Biochemist: Which surface of the target does the antibody cover?

Structural biologist: An arginine-rich patch of helices and loops on an XRE family transcriptional regulator from Parafrankia sp. EUN1f. All structures and binding changes here are computed, and none is confirmed by measurement.

Biochemist: The target sequence is: MMAVMASTTVRVDGTEIRRRRIWLRYPQREMAAKIGMDQGYLSRLECGRRDRVSVQMLARIEAHLGRLDEPASTPRPSIPVESS

The starting antibody Fv is: VH: EVHLVESGGALVKPGGSLKLSCAASGFTLSNRMMSWVRQTPDKRLEWVATILNDEGLIYYPDSVKGQFTISRDNAKNTLYLQMSSLKSEDTAMYYCSIRKSVSEVYWGQGTSVTVSS VL: DVLMTQTPLSLPVSLGDQASISCKSSQSLLEEDGDNYLEWYLQKPGQSPKLLVYKASNRASGVPDRFSGSGSGTDFTLKISRVEAEDLGTYYCFQDVNDPGAFGGGTKLEIK

Computed backbone of the complex, before any changes:
């Protein structure tokens, strides 16, 4: 059996990531740089071409967007509530 | 149901230009990963352009960089491929494709481009 | 650019045979999320390509379980346990882990 050296990964809701990023008016390039993610990968997450990140990366995303399994707590209440 | 319909393929002379369209129905193109893929007469498939998002993240292979331009009009739900300086090597069936998820991708029926004197 | 090498280029079979198609990539297709993003497509005569397998080993919706994908890193295999007439056509592997995306050269599955 091959030894697995990679970080643990988790499935993420890319639609919710995109919704919150846009809610904050956070340019995709800028957020990708701040969390240390390739912009192409972030774009693929947001459009559904990828759907997992490392646990460490999830923590960085959530530091910027809030916990993805909870309702958004950002200051833009006029944006629709999170998707089903 | 997702339908993609390509149009605009034609016979053109070398050095000419052509703009292909891909009209989508049953699915909104906004912020989707979409691509143009061509199939040359020898049946090889070649990816030629991808638009990853509405924020201008676009990729081309070196073989067509500077020659092809991908764009989309979200209001018309239509993807475009502008081709210039066409060469005989660009003769192919051109497909558009749209990625809906890790497990779902849709292709149109293709539109034929022939570059010949 | 990533080179995707498929073998064989032509695979003549009798119906009911097992078929095996190889795809080798010049660069690893292991993504930072731990999955291998290698896809298999089938193009039947007169049709556009259709997705058969995603993430190296997962069958797309509606794909019969006689299709199975395997492999990791740079070496991948598609197997068809019992070839049926509807399986005939050309098979392509594809990657977009490394931009630009790239297809293999194709494997034509045809009757002996």

How are residues labelled?

Structural biologist: Sequentially along each chain. HC and LC mark the antibody's heavy and light chains; unmarked residues are the target's. Each step is compared with the reference, the best design so far.

Biochemist: Step one puts aspartate in place of HC Asn31 and isoleucine in place of LC Glu31. What happens?

Structural biologist: Predicted affinity decreases sharply. HC Asn31, in CDR-H1, rested against Arg18, while LC Glu31, in CDR-L1, touched Tyr41 and formed a salt bridge with Arg50. Isoleucine cannot keep that bridge, but the mutant has no reliable pose, so the cause is uncertain.

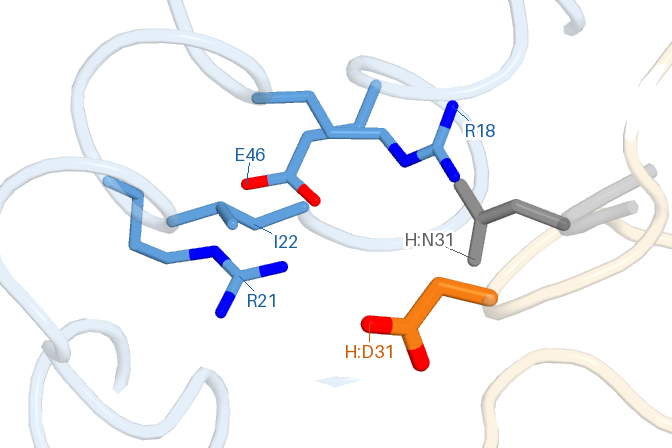
Aspartate (orange) in place of HC Asn31 (gray), with target Arg18, Arg21, Ile22 and Glu46 (blue). Only one of the repeated predictions is pictured each time, with dashes for its possible hydrogen bonds; the text follows the consensus of the predictions, so the two can differ.

Biochemist: Phenylalanine in place of HC Asn53, with asparagine in place of LC Asp99?

Structural biologist: A predicted loss, again without a trustworthy pose. Phenylalanine cannot supply HC Asn53's hydrogen bond to Gln28, and asparagine lacks the charge that paired LC Asp99, in CDR-L3, with Arg44.

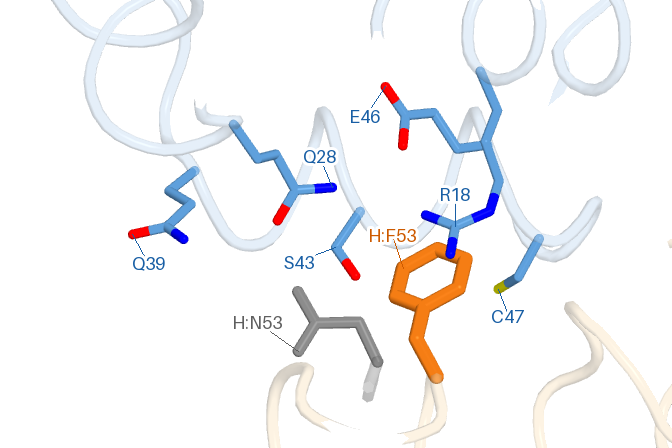
Phenylalanine replacing HC Asn53, near Arg18, Gln28 and Ser43.

Biochemist: Lysine in place of HC Val102, and phenylalanine in place of LC Tyr37?

Structural biologist: That is expected to reduce affinity greatly. Both originals lay against Arg50, and the valine, in CDR-H3, made a backbone hydrogen bond with Gly48. Lysine may be repelled here, though the mutant's placement is uncertain.

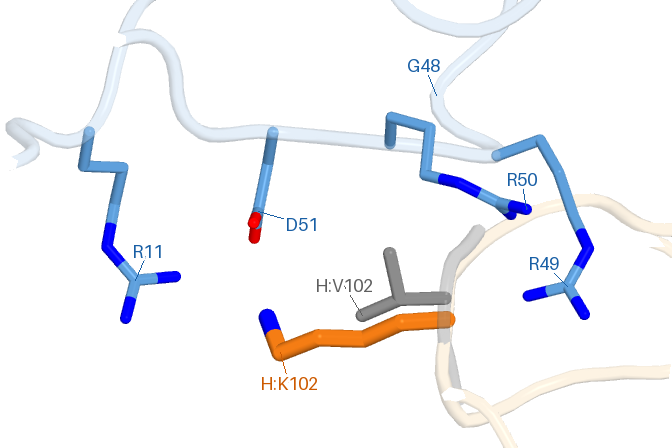
Lysine replacing HC Val102, overlaid on the earlier pose, near Gly48 and Arg50.

Biochemist: What about methionine in place of HC Tyr59, with tryptophan in place of LC Tyr37?

Structural biologist: A large predicted loss. HC Tyr59 only grazed Gly40, while LC Tyr37 leaned on Arg50. With no dependable pose, neither mutation can be singled out.

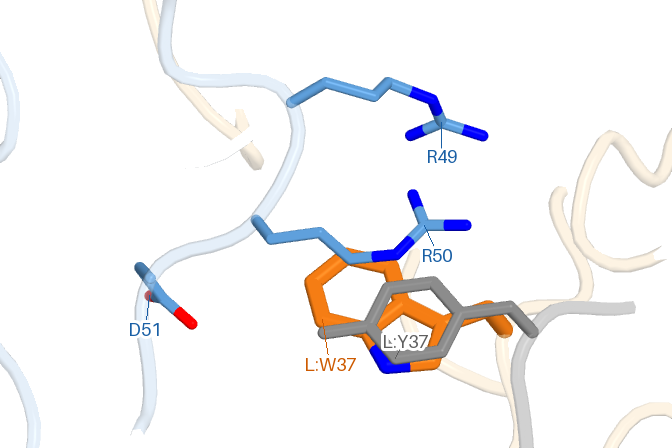
Tryptophan replacing LC Tyr37, near Arg49, Arg50 and Asp51.

Biochemist: Phenylalanine in place of HC Tyr59, and proline in place of LC Glu31?

Structural biologist: The pair is predicted to be strongly deleterious. The pose is unresolved, but proline removes the charge facing Arg50 and might distort CDR-L1.

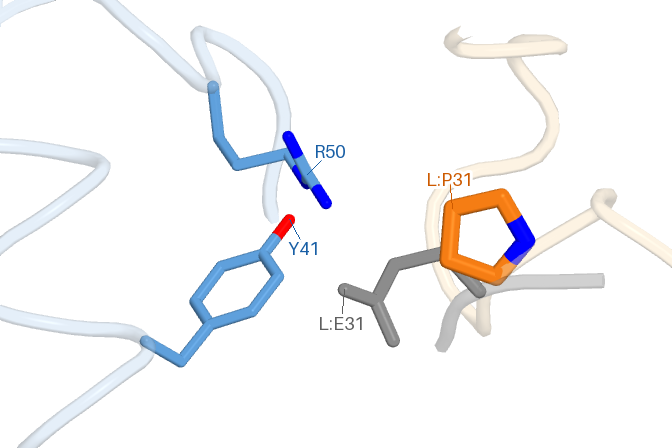
Proline replacing LC Glu31, near Tyr41 and Arg50.

Biochemist: Glutamate in place of LC Asp35, plus leucine in place of LC Val97?

Structural biologist: Predicted affinity decreases steeply, and no convincing complex emerges. The originals merely brushed Arg52 and Arg50, respectively, so their contacts don't explain it.

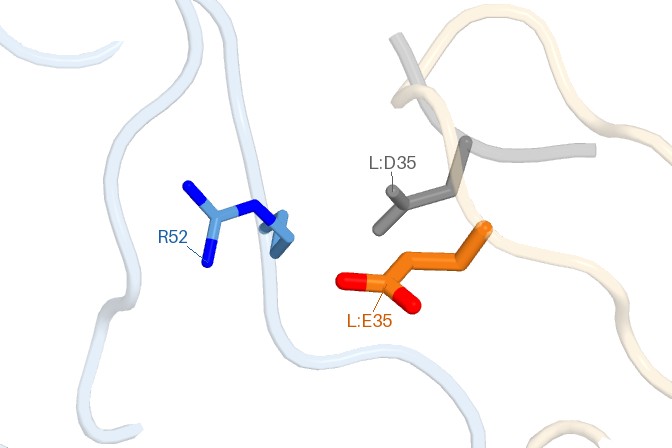
Glutamate replacing LC Asp35, near Arg52.

Biochemist: Aspartate in place of LC Glu32, and tyrosine in place of LC Asp96?

Structural biologist: Another large predicted loss, with an uncertain pose. LC Glu32 sat against Tyr41, and LC Asp96 bridged both Arg49 and Arg50. Neutral tyrosine plausibly leaves those charges less well compensated.

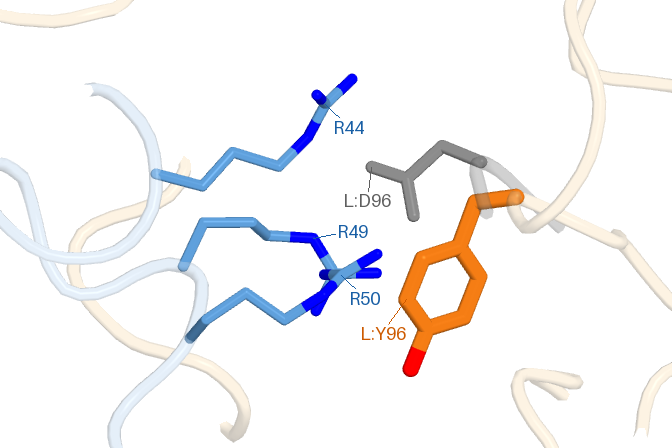
Tyrosine replacing LC Asp96, overlaid on the earlier pose, near Arg44, Arg49 and Arg50.

Biochemist: Threonine in place of LC Tyr37, alone?

Structural biologist: It is expected to reduce affinity severely. No pose is dependable, but short threonine probably cannot replace the ring's broad contact with Arg50.

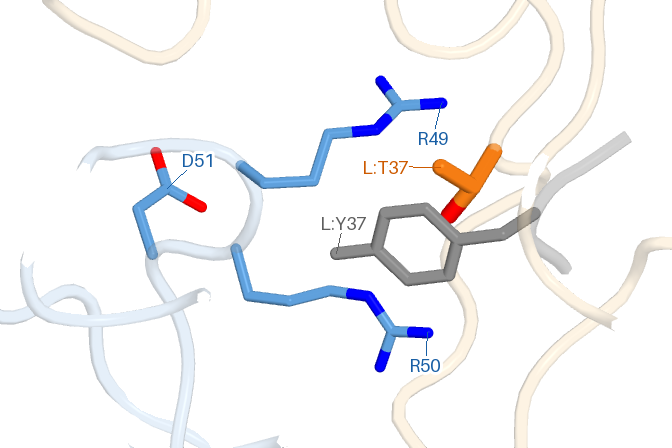
Threonine replacing LC Tyr37, near Arg49, Arg50 and Asp51.

Biochemist: Arginine in place of HC Glu55?

Structural biologist: Predicted affinity decreases. This CDR-H2 glutamate paired with Arg21, so reversing its charge presumably turns attraction into repulsion, although the new pose is unclear.

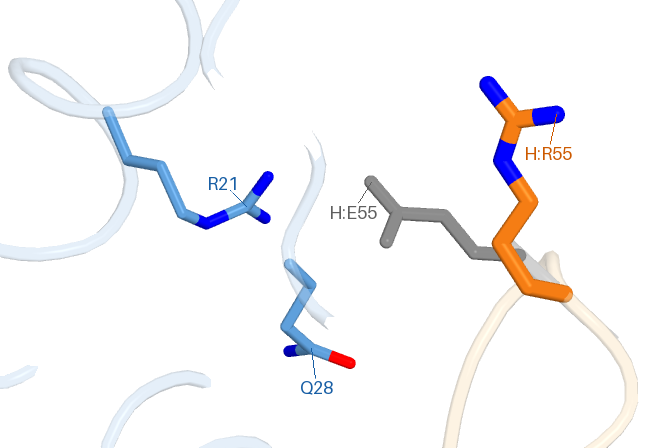
Arginine replacing HC Glu55, near Arg21 and Gln28.

Biochemist: Isoleucine in place of HC Leu52?

Structural biologist: A predicted gain, making this the reference. Both side chains lie against Ser43 and Arg44. Nearby, HC Asn31 gains a hydrogen bond to the Glu46 backbone, and HC Glu55 meets Gln28, though it also approaches negatively charged Glu46. The different branching may reseat CDR-H2.

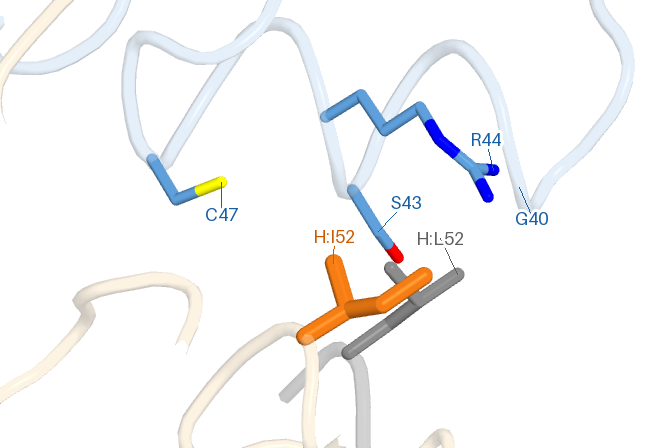
Isoleucine replacing HC Leu52, near Ser43, Arg44 and Cys47.

Biochemist: Aspartate in place of LC Glu31, with tyrosine in place of LC Asp96?

Structural biologist: Predicted affinity decreases drastically. The antibody adopts a different pose: LC Asp31 pairs with Arg18 instead of Arg50, and LC Tyr96 meets Arg19 and Trp23, abandoning Arg49 and Arg50. The original acids may together anchor the orientation.

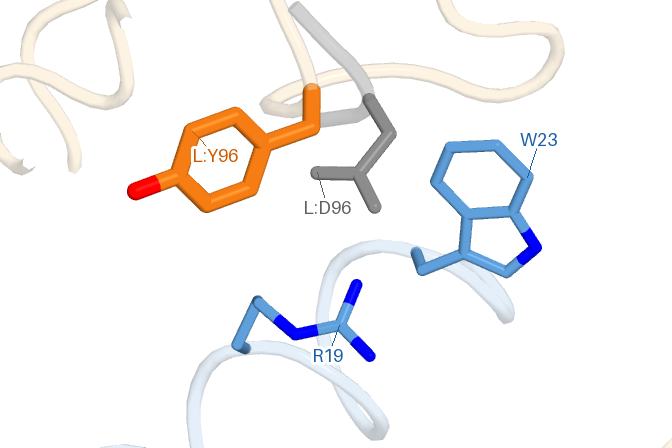
Tyrosine replacing LC Asp96, with the old binder overlaid on the new pose, near Arg19 and Trp23.

Biochemist: Asparagine in place of HC Leu57?

Structural biologist: It is predicted to be neutral, so the reference stays. Contact shifts from Gln39 to Ser43, with small adjustments elsewhere in CDR-H2. This position apparently accepts either a polar or a nonpolar side chain.

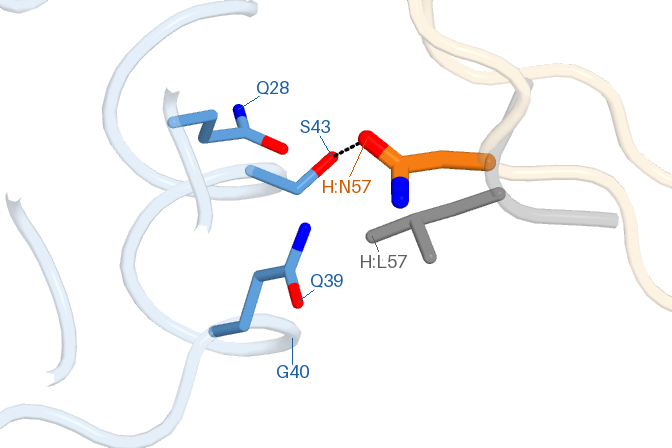
Asparagine replacing HC Leu57, near Gln39 and Ser43.

Biochemist: Tyrosine in place of both HC Asn31 and HC Glu55?

Structural biologist: That is predicted to be deleterious. HC Tyr31 keeps Arg18 but loses Cys47 and the Glu46 hydrogen bond. HC Tyr55 finds no stable partner, whereas glutamate bridged Arg18 and Arg21. HC Asp54 also loses its bridge to Arg18. The rings seem poor substitutes for these polar interactions.

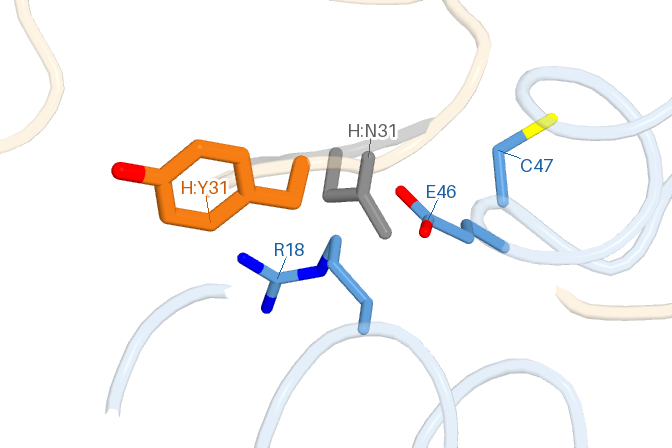
Tyrosine replacing HC Asn31, near Arg18, Glu46 and Cys47.

Biochemist: Leucine back in place of HC Ile52, with histidine in place of HC Arg99?

Structural biologist: Predicted affinity increases, and this becomes the reference. HC Leu52 touches Arg44 but not Ser43, and two bridges to Arg18 disappear. In CDR-H3, HC Arg99 held a positive charge beside Arg49; mostly uncharged histidine keeps the contact, presumably without the repulsion. Only this histidine now differs from the start, so it accounts for the predicted gain over that design.

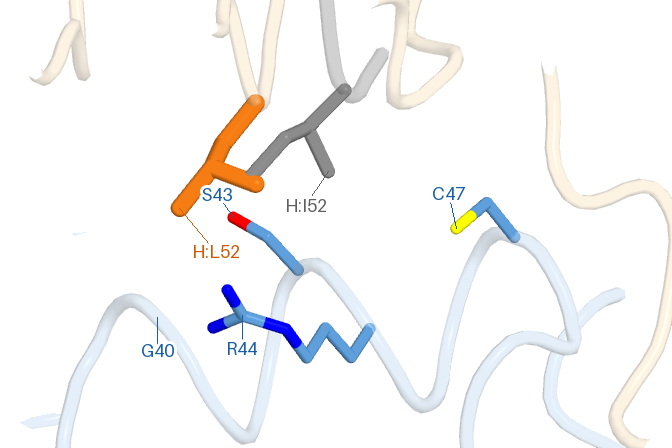
Leucine replacing HC Ile52, near Ser43, Arg44 and Cys47.

Biochemist: Leucine in place of LC Tyr37, and glutamate in place of LC Asp99?

Structural biologist: A large predicted loss. Each keeps its partner, Arg50 and Arg44 respectively, but their neighbours suffer: LC Glu31 loses its bridge to Arg50, LC Asp96 its bridge to Arg44, and LC Glu32 its contact with Tyr41. Altered side-chain shapes may disturb the whole network.

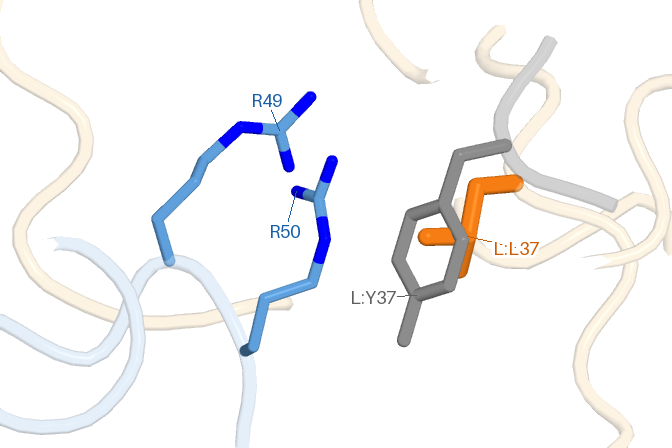
Leucine replacing LC Tyr37, near Arg49 and Arg50.

Biochemist: Phenylalanine in place of HC Leu52, with tryptophan in place of LC Tyr37?

Structural biologist: This is expected to enhance affinity, and both carry into the new reference. HC Phe52 reaches Ser43 and Cys47 as well as Arg44, and LC Trp37 spans Arg49 and Arg50. HC Asp54 regains its bridge to Arg18, though HC Asn53 loses its bond to Gln28. Broad rings suit arginine's flat, charged end, but the credit cannot be divided. Tryptophan accompanied a predicted loss in step four, so context seems to matter.

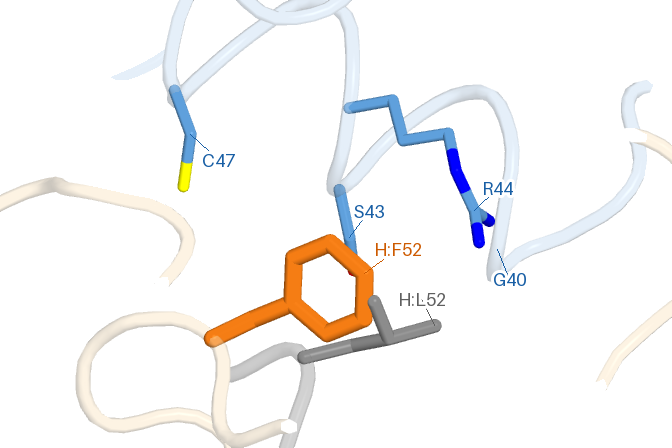
Phenylalanine replacing HC Leu52, near Ser43, Arg44 and Cys47.

Biochemist: Serine in place of HC His99, and tyrosine back in place of LC Trp37?

Structural biologist: Predicted affinity decreases. Serine only skims Cys47 and Arg49, and tyrosine reaches just Arg50. Both mutations uncover Arg49, a likely explanation.

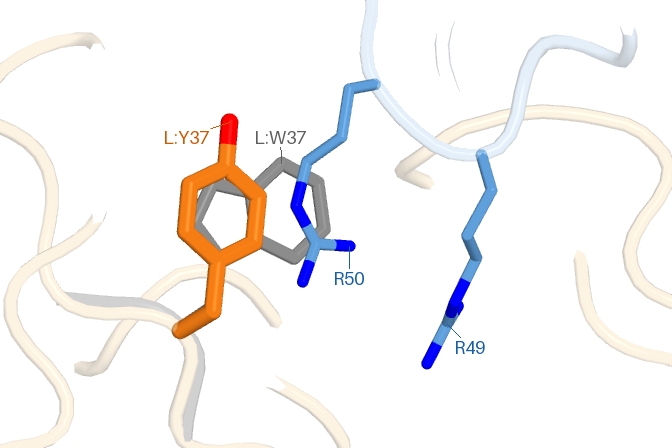
Tyrosine replacing LC Trp37, near Arg49 and Arg50.

Biochemist: Which design is best overall?

Structural biologist: The one from step sixteen, with HC Phe52, HC His99 and LC Trp37. Its interface is confidently modelled, and its predicted affinity is far above the start's: VH: EVHLVESGGALVKPGGSLKLSCAASGFTLSNRMMSWVRQTPDKRLEWVATIFNDEGLIYYPDSVKGQFTISRDNAKNTLYLQMSSLKSEDTAMYYCSIHKSVSEVYWGQGTSVTVSS VL: DVLMTQTPLSLPVSLGDQASISCKSSQSLLEEDGDNWLEWYLQKPGQSPKLLVYKASNRASGVPDRFSGSGSGTDFTLKISRVEAEDLGTYYCFQDVNDPGAFGGGTKLEIK

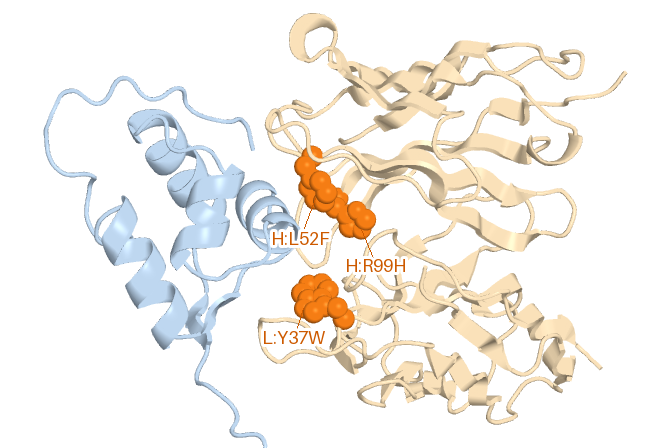
The final complex, with the target pale blue, the binder pale orange and side chains differing from the start as orange spheres.

Biochemist: So what does this target want from a binder?

Structural biologist: The predictions favor meeting Arg44, Arg49 and Arg50 with acids and rings. LC Glu31, LC Glu39, LC Asp96 and LC Asp99 supply the salt bridges. A large aromatic at LC 37 and histidine at HC 99 cover Arg49, while a hydrophobic residue at HC 52, phenylalanine in the best design, lies over Ser43, Arg44 and Cys47. HC Asp54 pairs with Arg18, and HC Asn31 and HC Val102 bond to the target's backbone. The predictions disfavor positive charges facing the arginines, nonaromatic residues at LC 37, and neutralizing or resizing the light-chain acids, though most of that evidence comes from paired mutations.